Designing a minibinder against an ABC transporter domain-containing protein

Target sequence: MSLSLEAVTRAVANETHLDQISLTLESGSFNVLLGRTLAGKTSLMRLMAGLDQPSSGRILINGEDVTGRGVRERNVSMVYQQFINYPHQSVFDNIASPLKIARVAGDEIQQRVHEVASLLHIEHLLERMPLELSGGQQQRTAMARALVKDADLVLFDEPLVNLDYKLREEFREELGALFASRDCIAVYATTEPAEALALGGHTAVLHEGRLVQYGATADVYRRPQSLTAAEMFSEPPINVLSGYIRGGEVTFDEDVHFPLDEALATLAEGRYHFGVRPSHLTLKQQSEDDLTLNVQVDLAEISGSETFLHVHSDKVSLVAHLAGVHSFAVDQQLRLYFPIHGLYAFDGSGTTVHVPGAARMNVAQGDV

Starting binder sequence: SEEEELMQEYRFQIGKRLYRKNKDDPSEFLFELFAILQLDGDVYEEVKKRYLKMIEEGGGVEDLREVLKF

Predicted structure:
């Protein structure tokens, strides 16, 4: 089974929600839609489900054009970020409700409900009422209700956004296992890059209604094709420094000069945006070649066992993601270090011209 | 039967909540209803027809009982 969108646009009341989306999803694939609020994730999933029609373009299932067809033609189920369990119905009856609506025979209902409840580790709870369950068990009940339909296309619209961190991590692991052996297309919408990395599979980066990049999640993360893709796949966002290349050197802020590594030295003279991931900034020198920047502390955010250090230099603001708990005074002066080989480079249009580890990346560049 | 009447009442209560949330956006109402009730495609198309007719005719929350009767 395959699902293809060909130049799909959705416009509502002169507002474009999706602009020229072309995407093909293959059977057995797990696909993350990564993008900020209003990037078009829900609009795209509604088109995939047949709940909305595109303004232009085509949608194909197994090569057959289904563009103007409704939900009946899609064999789809959706796990929505807000769910309502029937509070006065047992867990069994909540899960069975779609099959009862479809007038499935009672013996088949019994078998299918027990099967999906077993997959989600709630079979022992089938006789209980939802209000007797933990929040995670209620979520599994709602998920079982969606999965009992046994659809070819399963859509998750930010399904874990309302759960605490520990429950999210547990469900992500279970989703990975659940879909590893299924021959369906799964689509999982999220605003969080960490979820995309944790789920693996493929990622489609959406921004302002456009598909920015689609590929294996590790490839999209390591080799973003644009500044937009790099920024969307980073929390905090990738640090961006504008600089000018001339004579084999780069100048940031007119005051900071350093030589380019061999791969970067092949770039034409001109203006570029250089990226450095927050986790590659350090408080102490790691090698003699490290680049340095004198900065002033704006804020240090401690989160668990990590510190996000917000700093600025004259014209730039940066975030360093430090392991461990660190304390800083506001306005403290300090020096940051980052590897000369850890730079991303983007041209004036935002197209990626260099990714870190060019020597290690030569195989990938030659393979492309 | 009593069980059927109870299920129709639950669907009405869910529909009423979704209608009040989305009364100015019929497509959002239908989207949430589909996703929450996990409607089969044939039932969804009938519900959609009934709801859009209700909206065109200026109907209110009490008309949802007929929209959701399946």
């Amino acid at each position: 089974m395959s699902l293809s969108l060909e130049a799909v646009t959705r416009a509502v009341a002169n507002e474009t929600h999706l602009d020229q989306i072309s995407l093909t999803l293959e059977s057995g694939s797990f696909n993350v839609l990564l993008g900020r609020t209003l990037a078009g994730k829900t609009s795209l999933m509604r088109l995939m489900a047949g709940l909305d029609q595109p303004s232009s373009g085509r949608i194909l299932i197994n090569g057959e054009d289904v563009t103007g067809r409704g939900v009946r033609e899609r064999n789809v189920s959706m796990v929505y970020q807000q769910f309502i369990n029937y509070p006065h119905q047992s867990v069994f009856d909540n899960i069975a409700s779609p099959l009862k609506i479809a007038r499935v025979a009672g013996d088949e209902i019994q078998q299918r409900v027990h099967e999906v409840a077993s997959l989600l580790h709630i079979e022992h709870l089938l006789e209980r009422m939802p209000l007797e369950l933990s929040g995670g068990q209620q979520q599994r009940t709602a998920m079982a209700r969606a999965l009992v339909k046994d659809a070819d296309l399963v859509l998750f619209d930010e399904p874990l956004v309302n759960l605490d961190y520990k429950l999210r991590e547990e469900f992500r692991e279970e989703l990975g296992a659940l879909f590893a052996s299924r021959d369906c297309i799964a689509v999982y919408a999220t605003t969080e890059p960490a979820e995309a990395l944790a789920l693996g599979g493929h990622t489609a980066v959406l921004h302002e209604g456009r598909l920015v990049q689609y590929g294996a999640t590790a490839d999209v993360y390591r080799r973003p094709q644009s500044l937009t893709a790099a920024e969307m796949f980073s929390e905090p966002p990738i640090n961006v420094l504008s600089g000018y290349i001339r004579g084999g050197e780069v100048t940031f802020d007119e005051d900071v000069h350093f030589p380019l590594d061999e791969a970067l030295a092949t770039l034409a003279e001109g203006r570029y945006h250089f990226g450095v991931r927050p986790s590659h900034l350090t408080l102490k020198q790691q090698s003699e070649d490290d680049l340095t920047l004198n900065v002033q502390v704006d804020l240090a955010e401690i989160s668990g066992s990590e510190t996000f250090l917000h700093v600025h230099s004259d014209k730039v603001s940066l975030v360093a993601h430090l392991a461990g708990v660190h304390s800083f005074a506001v306005d403290q002066q300090l020096r940051l270090y980052f590897p000369i080989h850890g730079l991303y480079a983007f041209d004036g249009s935002g197209t990626t011209v260099h990714v870190p580890g060019a020597a290690r990346m030569n195989v990938a560049q030659g393979d492309v | 039967s009593e069980e059927e009447e109870l299920m129709q009442e639950y669907r009405f209560q869910i529909g009423k909540r979704l209608y009040r949330k989305n009364k100015d956006d019929p497509s959002e109402f239908l989207f949430e209803l589909f996703a929450i009730l996990q409607l089969d495609g044939d039932v969804y198309e009938e519900v959609k027809k009934r709801y859009l007719k209700m909206i065109e005719e200026g109907g209110g929350v009490e008309d949802l009982r007929e929209v959701l009767k399946f």

All structures and binding outcomes here are computed predictions, not assay measurements.

Problem 1. How does the mutation Y10->F, in the binder's first helix, affect binding?

Solution. Predicted binding is essentially unchanged, so Y10 stays. Tyrosine packs against target Y86 and H88, while phenylalanine lies along I84, N85, Y86 and P87. Either ring seems to suit this target loop, with little need for the hydroxyl.

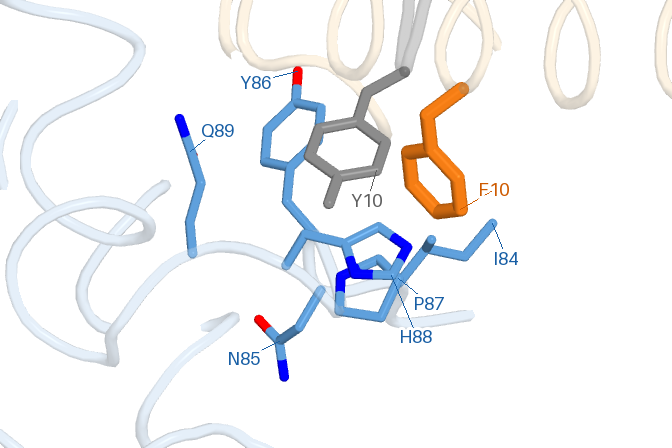
Y10->F beside target loop residues I84 to Q89, with the old side chain gray, the new one orange and the target blue. The close-ups each come from a single predicted structure, whose polar contacts are dashed; some don't hold up in repeat predictions, and the text doesn't count them.

Problem 2. What does L39->Y do in the loop after the binder's second helix?

Solution. It underperforms in silico and is dropped. Both residues make a backbone hydrogen bond to target K149. Tyrosine also reaches target I101, but binder F70 loses that partner and binder D40 leaves target A102. The larger ring may displace its neighbors.

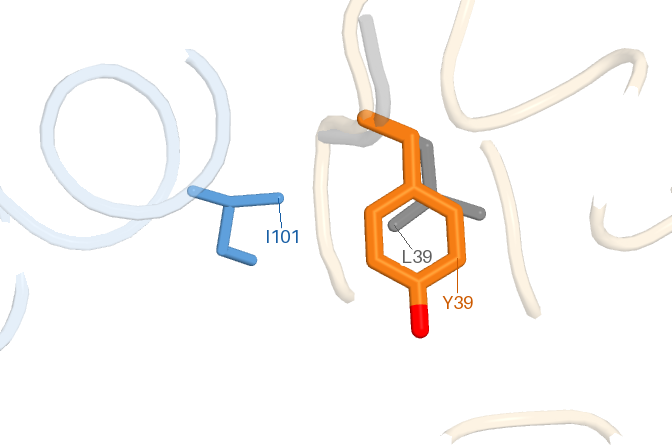
L39->Y near target I101.

Problem 3. What follows from F34->L in the second helix?

Solution. Predicted binding is weaker, so F34 remains. Leucine touches the same target residues, L51 and V71, although binder F31 loses contact with target T42. The smaller side chain probably fills this hydrophobic patch less completely.

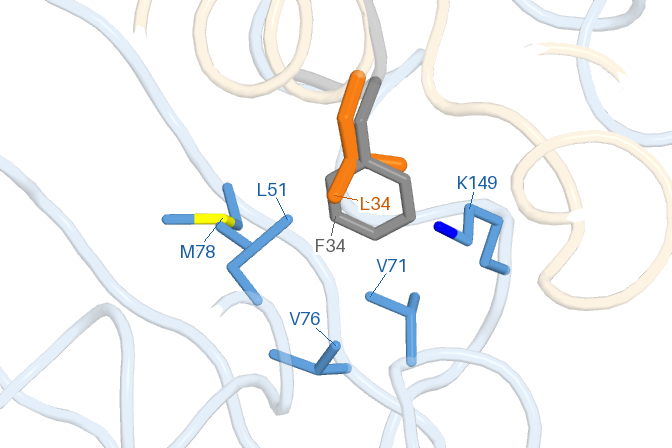
F34->L among target L51, V71, V76 and M78.

Problem 4. How does F70->W, at the binder's C terminus, fare?

Solution. It is predicted to improve binding and enters the working design. Local contacts do not explain why, since phenylalanine rests on target I101 and tryptophan only grazes it. Elsewhere, binder R11 gains a hydrogen bond to target Y86, while binder Q38 loses one to the target's M78 backbone.

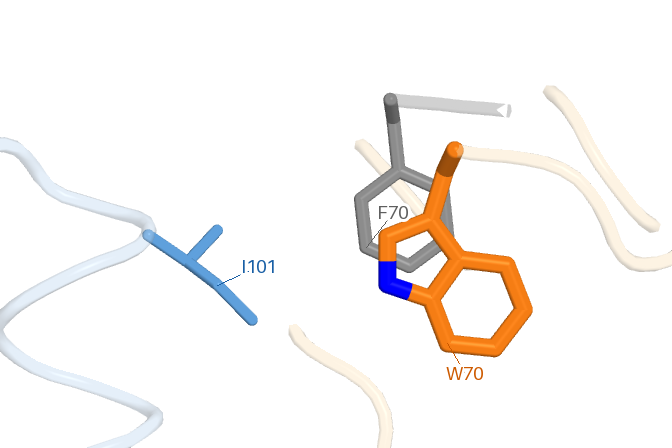
F70->W near target I101.

Problem 5. What happens with F31->R and A35->Y together in the second helix?

Solution. The pair is computed to be strongly unfavorable and is discarded. F31 packs against target T42, R46, L51, M78 and Y80. Arginine gives up most of this, forming a salt bridge with target D52 but approaching the positive charges of target R10 and R46. Tyrosine keeps alanine's contacts with M78 and Y80, reaches L51 and hydrogen-bonds to R46. Lost packing and repulsion plausibly outweigh the gains, though neither mutation is tested alone.

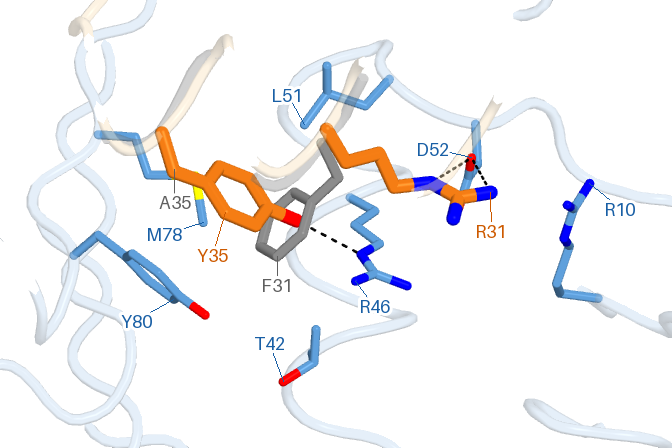
F31->R and A35->Y among target R10, R46, L51, D52, M78 and Y80.

Problem 6. What is the effect of I36->S with L37->I, in the same helix?

Solution. Predicted binding is much weaker, and neither is kept. I36 lies against target Y80, Q82 and I84. Serine still touches I84 but exchanges the other packing for a hydrogen bond to the Q82 backbone. Position 37 contacts I84 either way. Reduced hydrophobic coverage is a likely cause, but the branched isoleucine could also contribute.

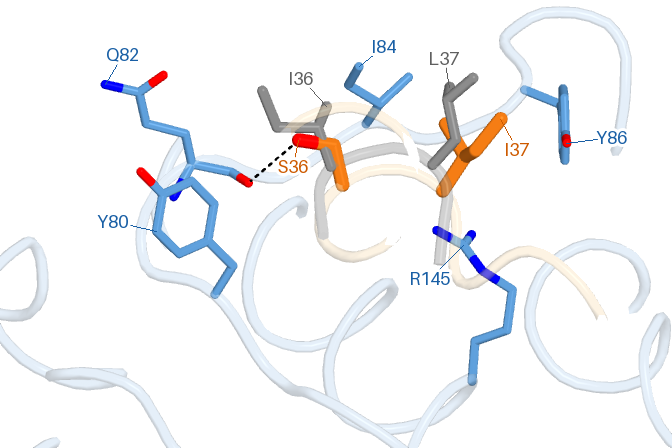
I36->S and L37->I near target Y80, Q82 and I84.

Problem 7. How do S27->D in the second helix and Y44->K in the third affect the design?

Solution. They are predicted to impair binding severely and are set aside. Beforehand, S27 hydrogen-bonds to target R46, and Y44 covers target L51 and V71. The variant cannot be placed reliably, so its contacts are unknown. Lysine may suit that hydrophobic patch poorly, but the two effects cannot be separated.

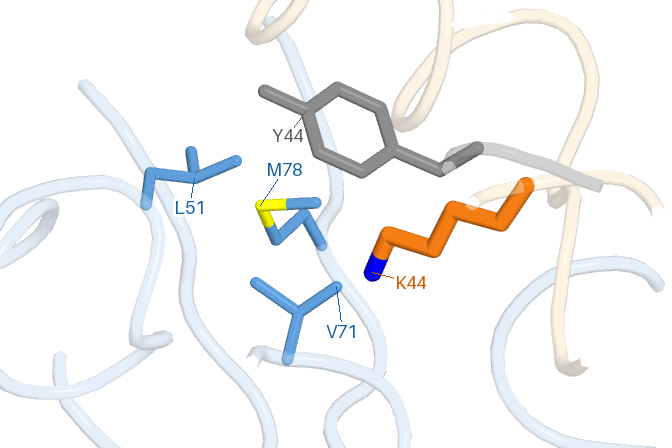
Y44->K with target L51, V71 and M78.

Problem 8. What does S27->A do by itself?

Solution. It performs about equally in silico, and S27 stays. Alanine cannot make serine's hydrogen bond to target R46 and hardly reaches that residue. The bond appears dispensable, so its loss alone is unlikely to explain the previous step.

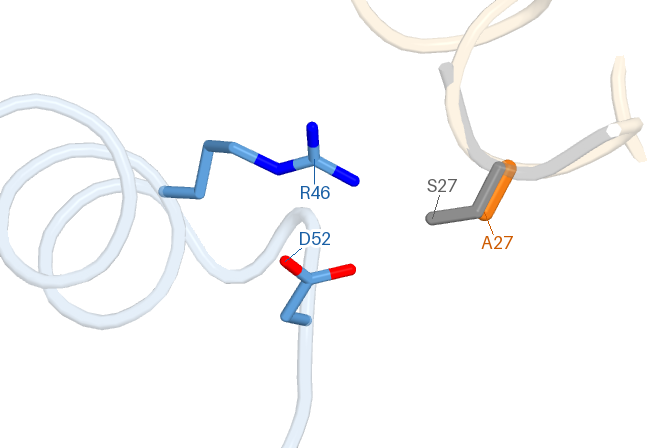
S27->A near target R46 and D52.

Problem 9. What comes of L6->K with M7->D in the first helix?

Solution. The pair outperforms the working design in silico, and both are carried forward. Lysine packs on target H88, as leucine does. Aspartate keeps methionine's contact with target Y86 but loses Q89. Binder E3 also no longer sits near the like-charged target D93. Less repulsion, or a better match to a partly exposed edge, could help, but neither mutation can be credited individually.

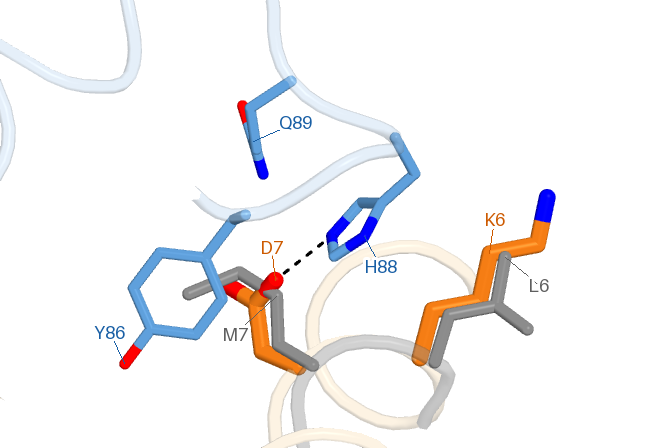
L6->K and M7->D beside target Y86, H88 and Q89.

Problem 10. How does R11->H in the first helix compare?

Solution. Predicted binding holds steady, so R11 is retained. Arginine now simply packs on target Y86. Histidine does so too and adds a hydrogen bond, with no evident benefit.

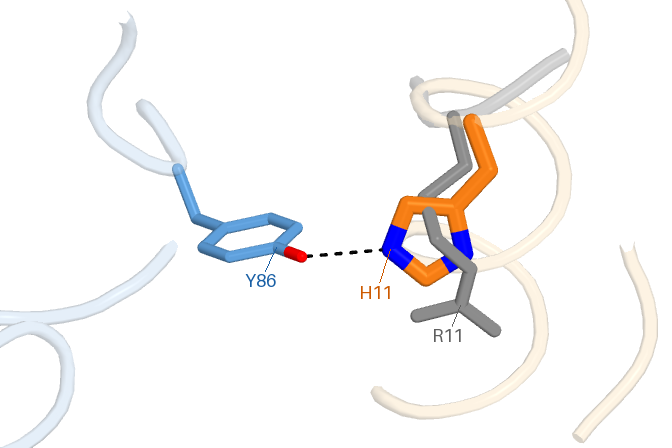
R11->H beside target Y86.

Problem 11. What results from E3->Q in the first helix plus L37->F in the second?

Solution. This combination underperforms badly in silico and is not adopted. E3 only brushes target H88 and Q89, whereas glutamine hydrogen-bonds to the H88 backbone. Position 37 switches from target I84 to Y86, and binder I36 loses its packing on target Y80 and Q82. The ring may unsettle its neighbor, though this step does not isolate it.

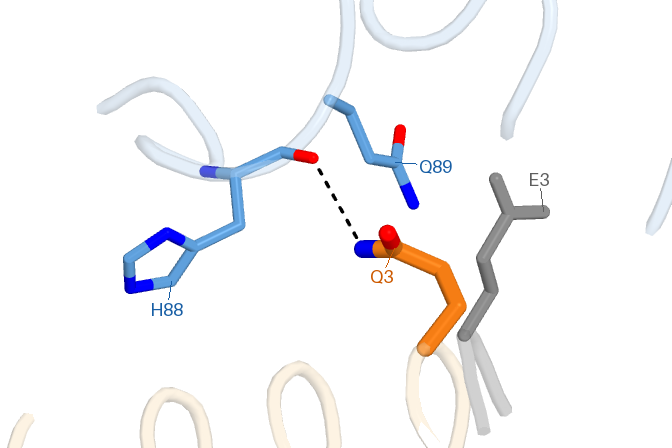
E3->Q near target H88 and Q89.

Problem 12. What does Y10->F do in the current working design?

Solution. Its computed effect is again neutral, and Y10 stays. Phenylalanine preserves tyrosine's packing on target I84, Y86 and P87 and adds N85. As in step 1, the ring alone seems sufficient.

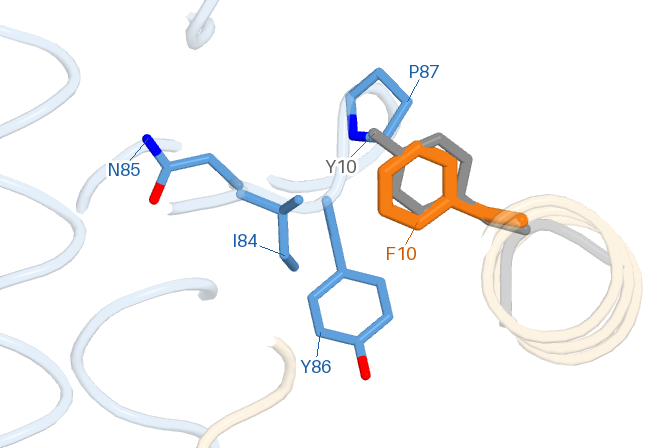
Y10->F along target I84, N85, Y86 and P87.

Problem 13. What if Y10->F is combined with E28->Q in the second helix?

Solution. Predicted binding is weaker, so both are dropped. F10 makes the same contacts as in step 12, where it is neutral, which points to E28->Q. Glutamate's salt bridge with target R46 becomes a hydrogen bond from uncharged glutamine, and binder S27 loses its bond to R46. The negative charge probably matters here.

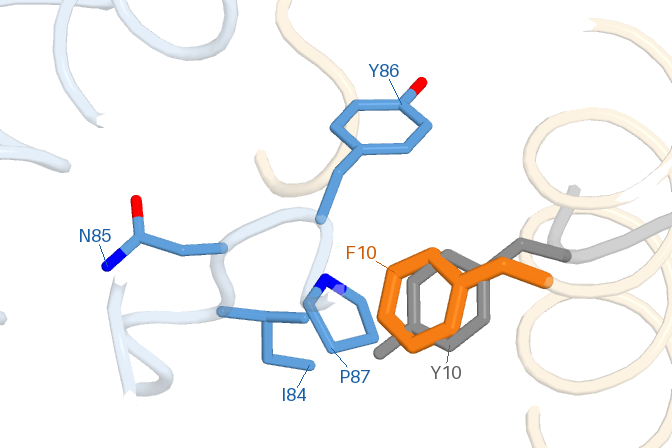
Y10->F beside target I84, N85, Y86 and P87.

Problem 14. How does L37->Y fare alone?

Solution. It is computed to be unfavorable, and L37 remains. Like phenylalanine in step 11, tyrosine leaves target I84 for Y86. Binder R11 loses its packing on Y86, and binder F31 loses target Y80. Together, these steps suggest that an aromatic ring is too bulky here.

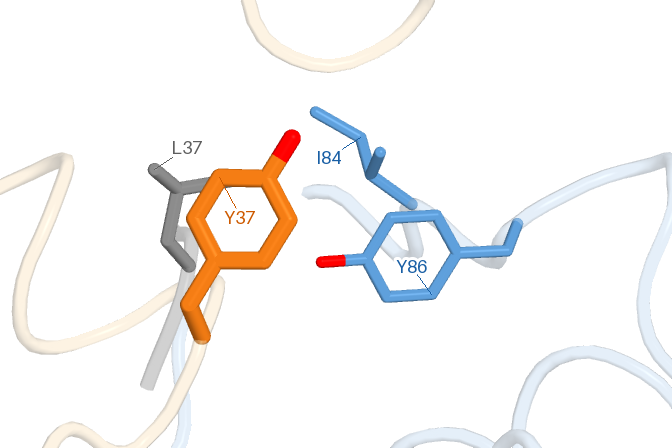
L37->Y near target I84 and Y86.

Problem 15. What does R11->D do in the first helix?

Solution. Predicted binding is about the same, and R11 stays. Aspartate keeps arginine's packing on target Y86 and adds a hydrogen bond. With arginine, histidine and aspartate performing alike, charge seems unimportant at this position.

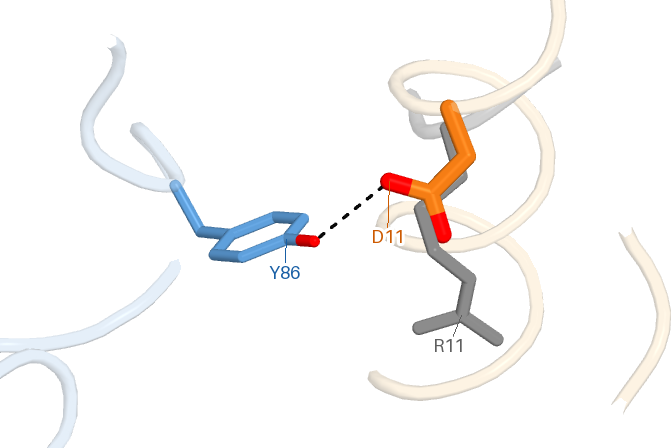
R11->D beside target Y86.

Problem 16. What is the effect of pairing E3->Q with S27->A?

Solution. The pair is neutral in silico and is not kept. Glutamine, like glutamate, only skims target H88 and Q89, and alanine again forgoes the hydrogen bond to target R46. This tolerance of E3->Q makes L37->F the likelier cause of the loss in step 11.

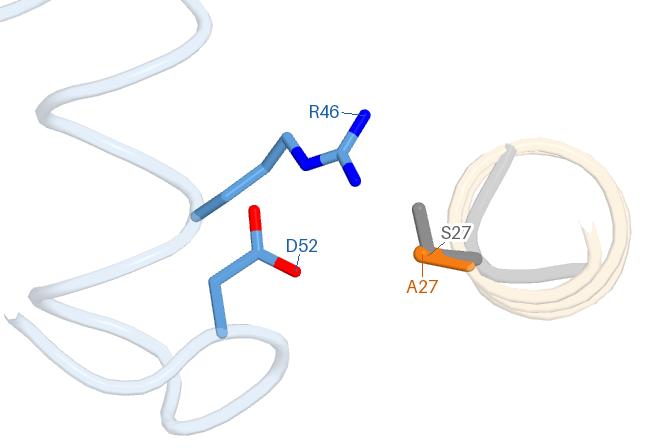
S27->A beside target R46 and D52.

The best design overall comes from step 9 and carries L6->K, M7->D and F70->W. Its predicted binding is much stronger than the starting binder's, and its interface is modelled with confidence.

Final binder sequence: SEEEEKDQEYRFQIGKRLYRKNKDDPSEFLFELFAILQLDGDVYEEVKKRYLKMIEEGGGVEDLREVLKW

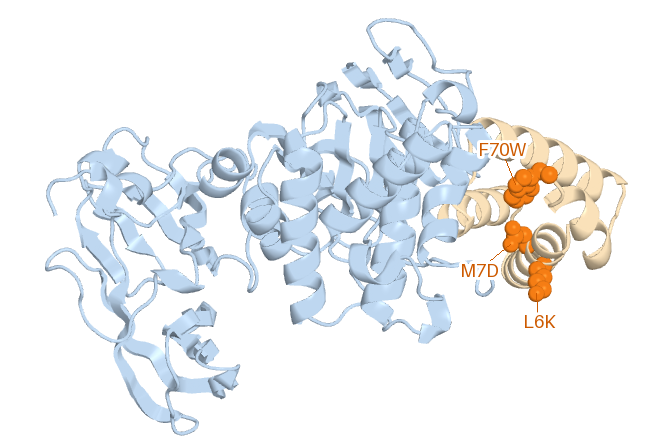
The final complex, with the target pale blue, the binder pale orange and the side chains that differ from the start as orange spheres.

The predictions favor a largely hydrophobic second helix at the center of the interface. Binder F31 and A35 lie against target Y80, F34 and the third helix's Y44 cover L51 and V71, and the aliphatic I36 and L37 meet I84. The evidence is most direct for a ring at 34 and leucine at 37, since positions 31, 35, 36 and 44 change only in pairs. Beside this core, an acidic residue at 28 is favored opposite target R46.

Along the target loop from I84 to H88, the predictions accept either tyrosine or phenylalanine at binder position 10 and varied polar residues at 11, and they favor K6 with D7. Tryptophan is preferred at 70, for reasons the contacts leave unclear. They disfavor aromatic rings at 37, tyrosine at 39, a smaller side chain at 34, and combinations that put charged or small polar residues in the hydrophobic core, even when new hydrogen bonds form.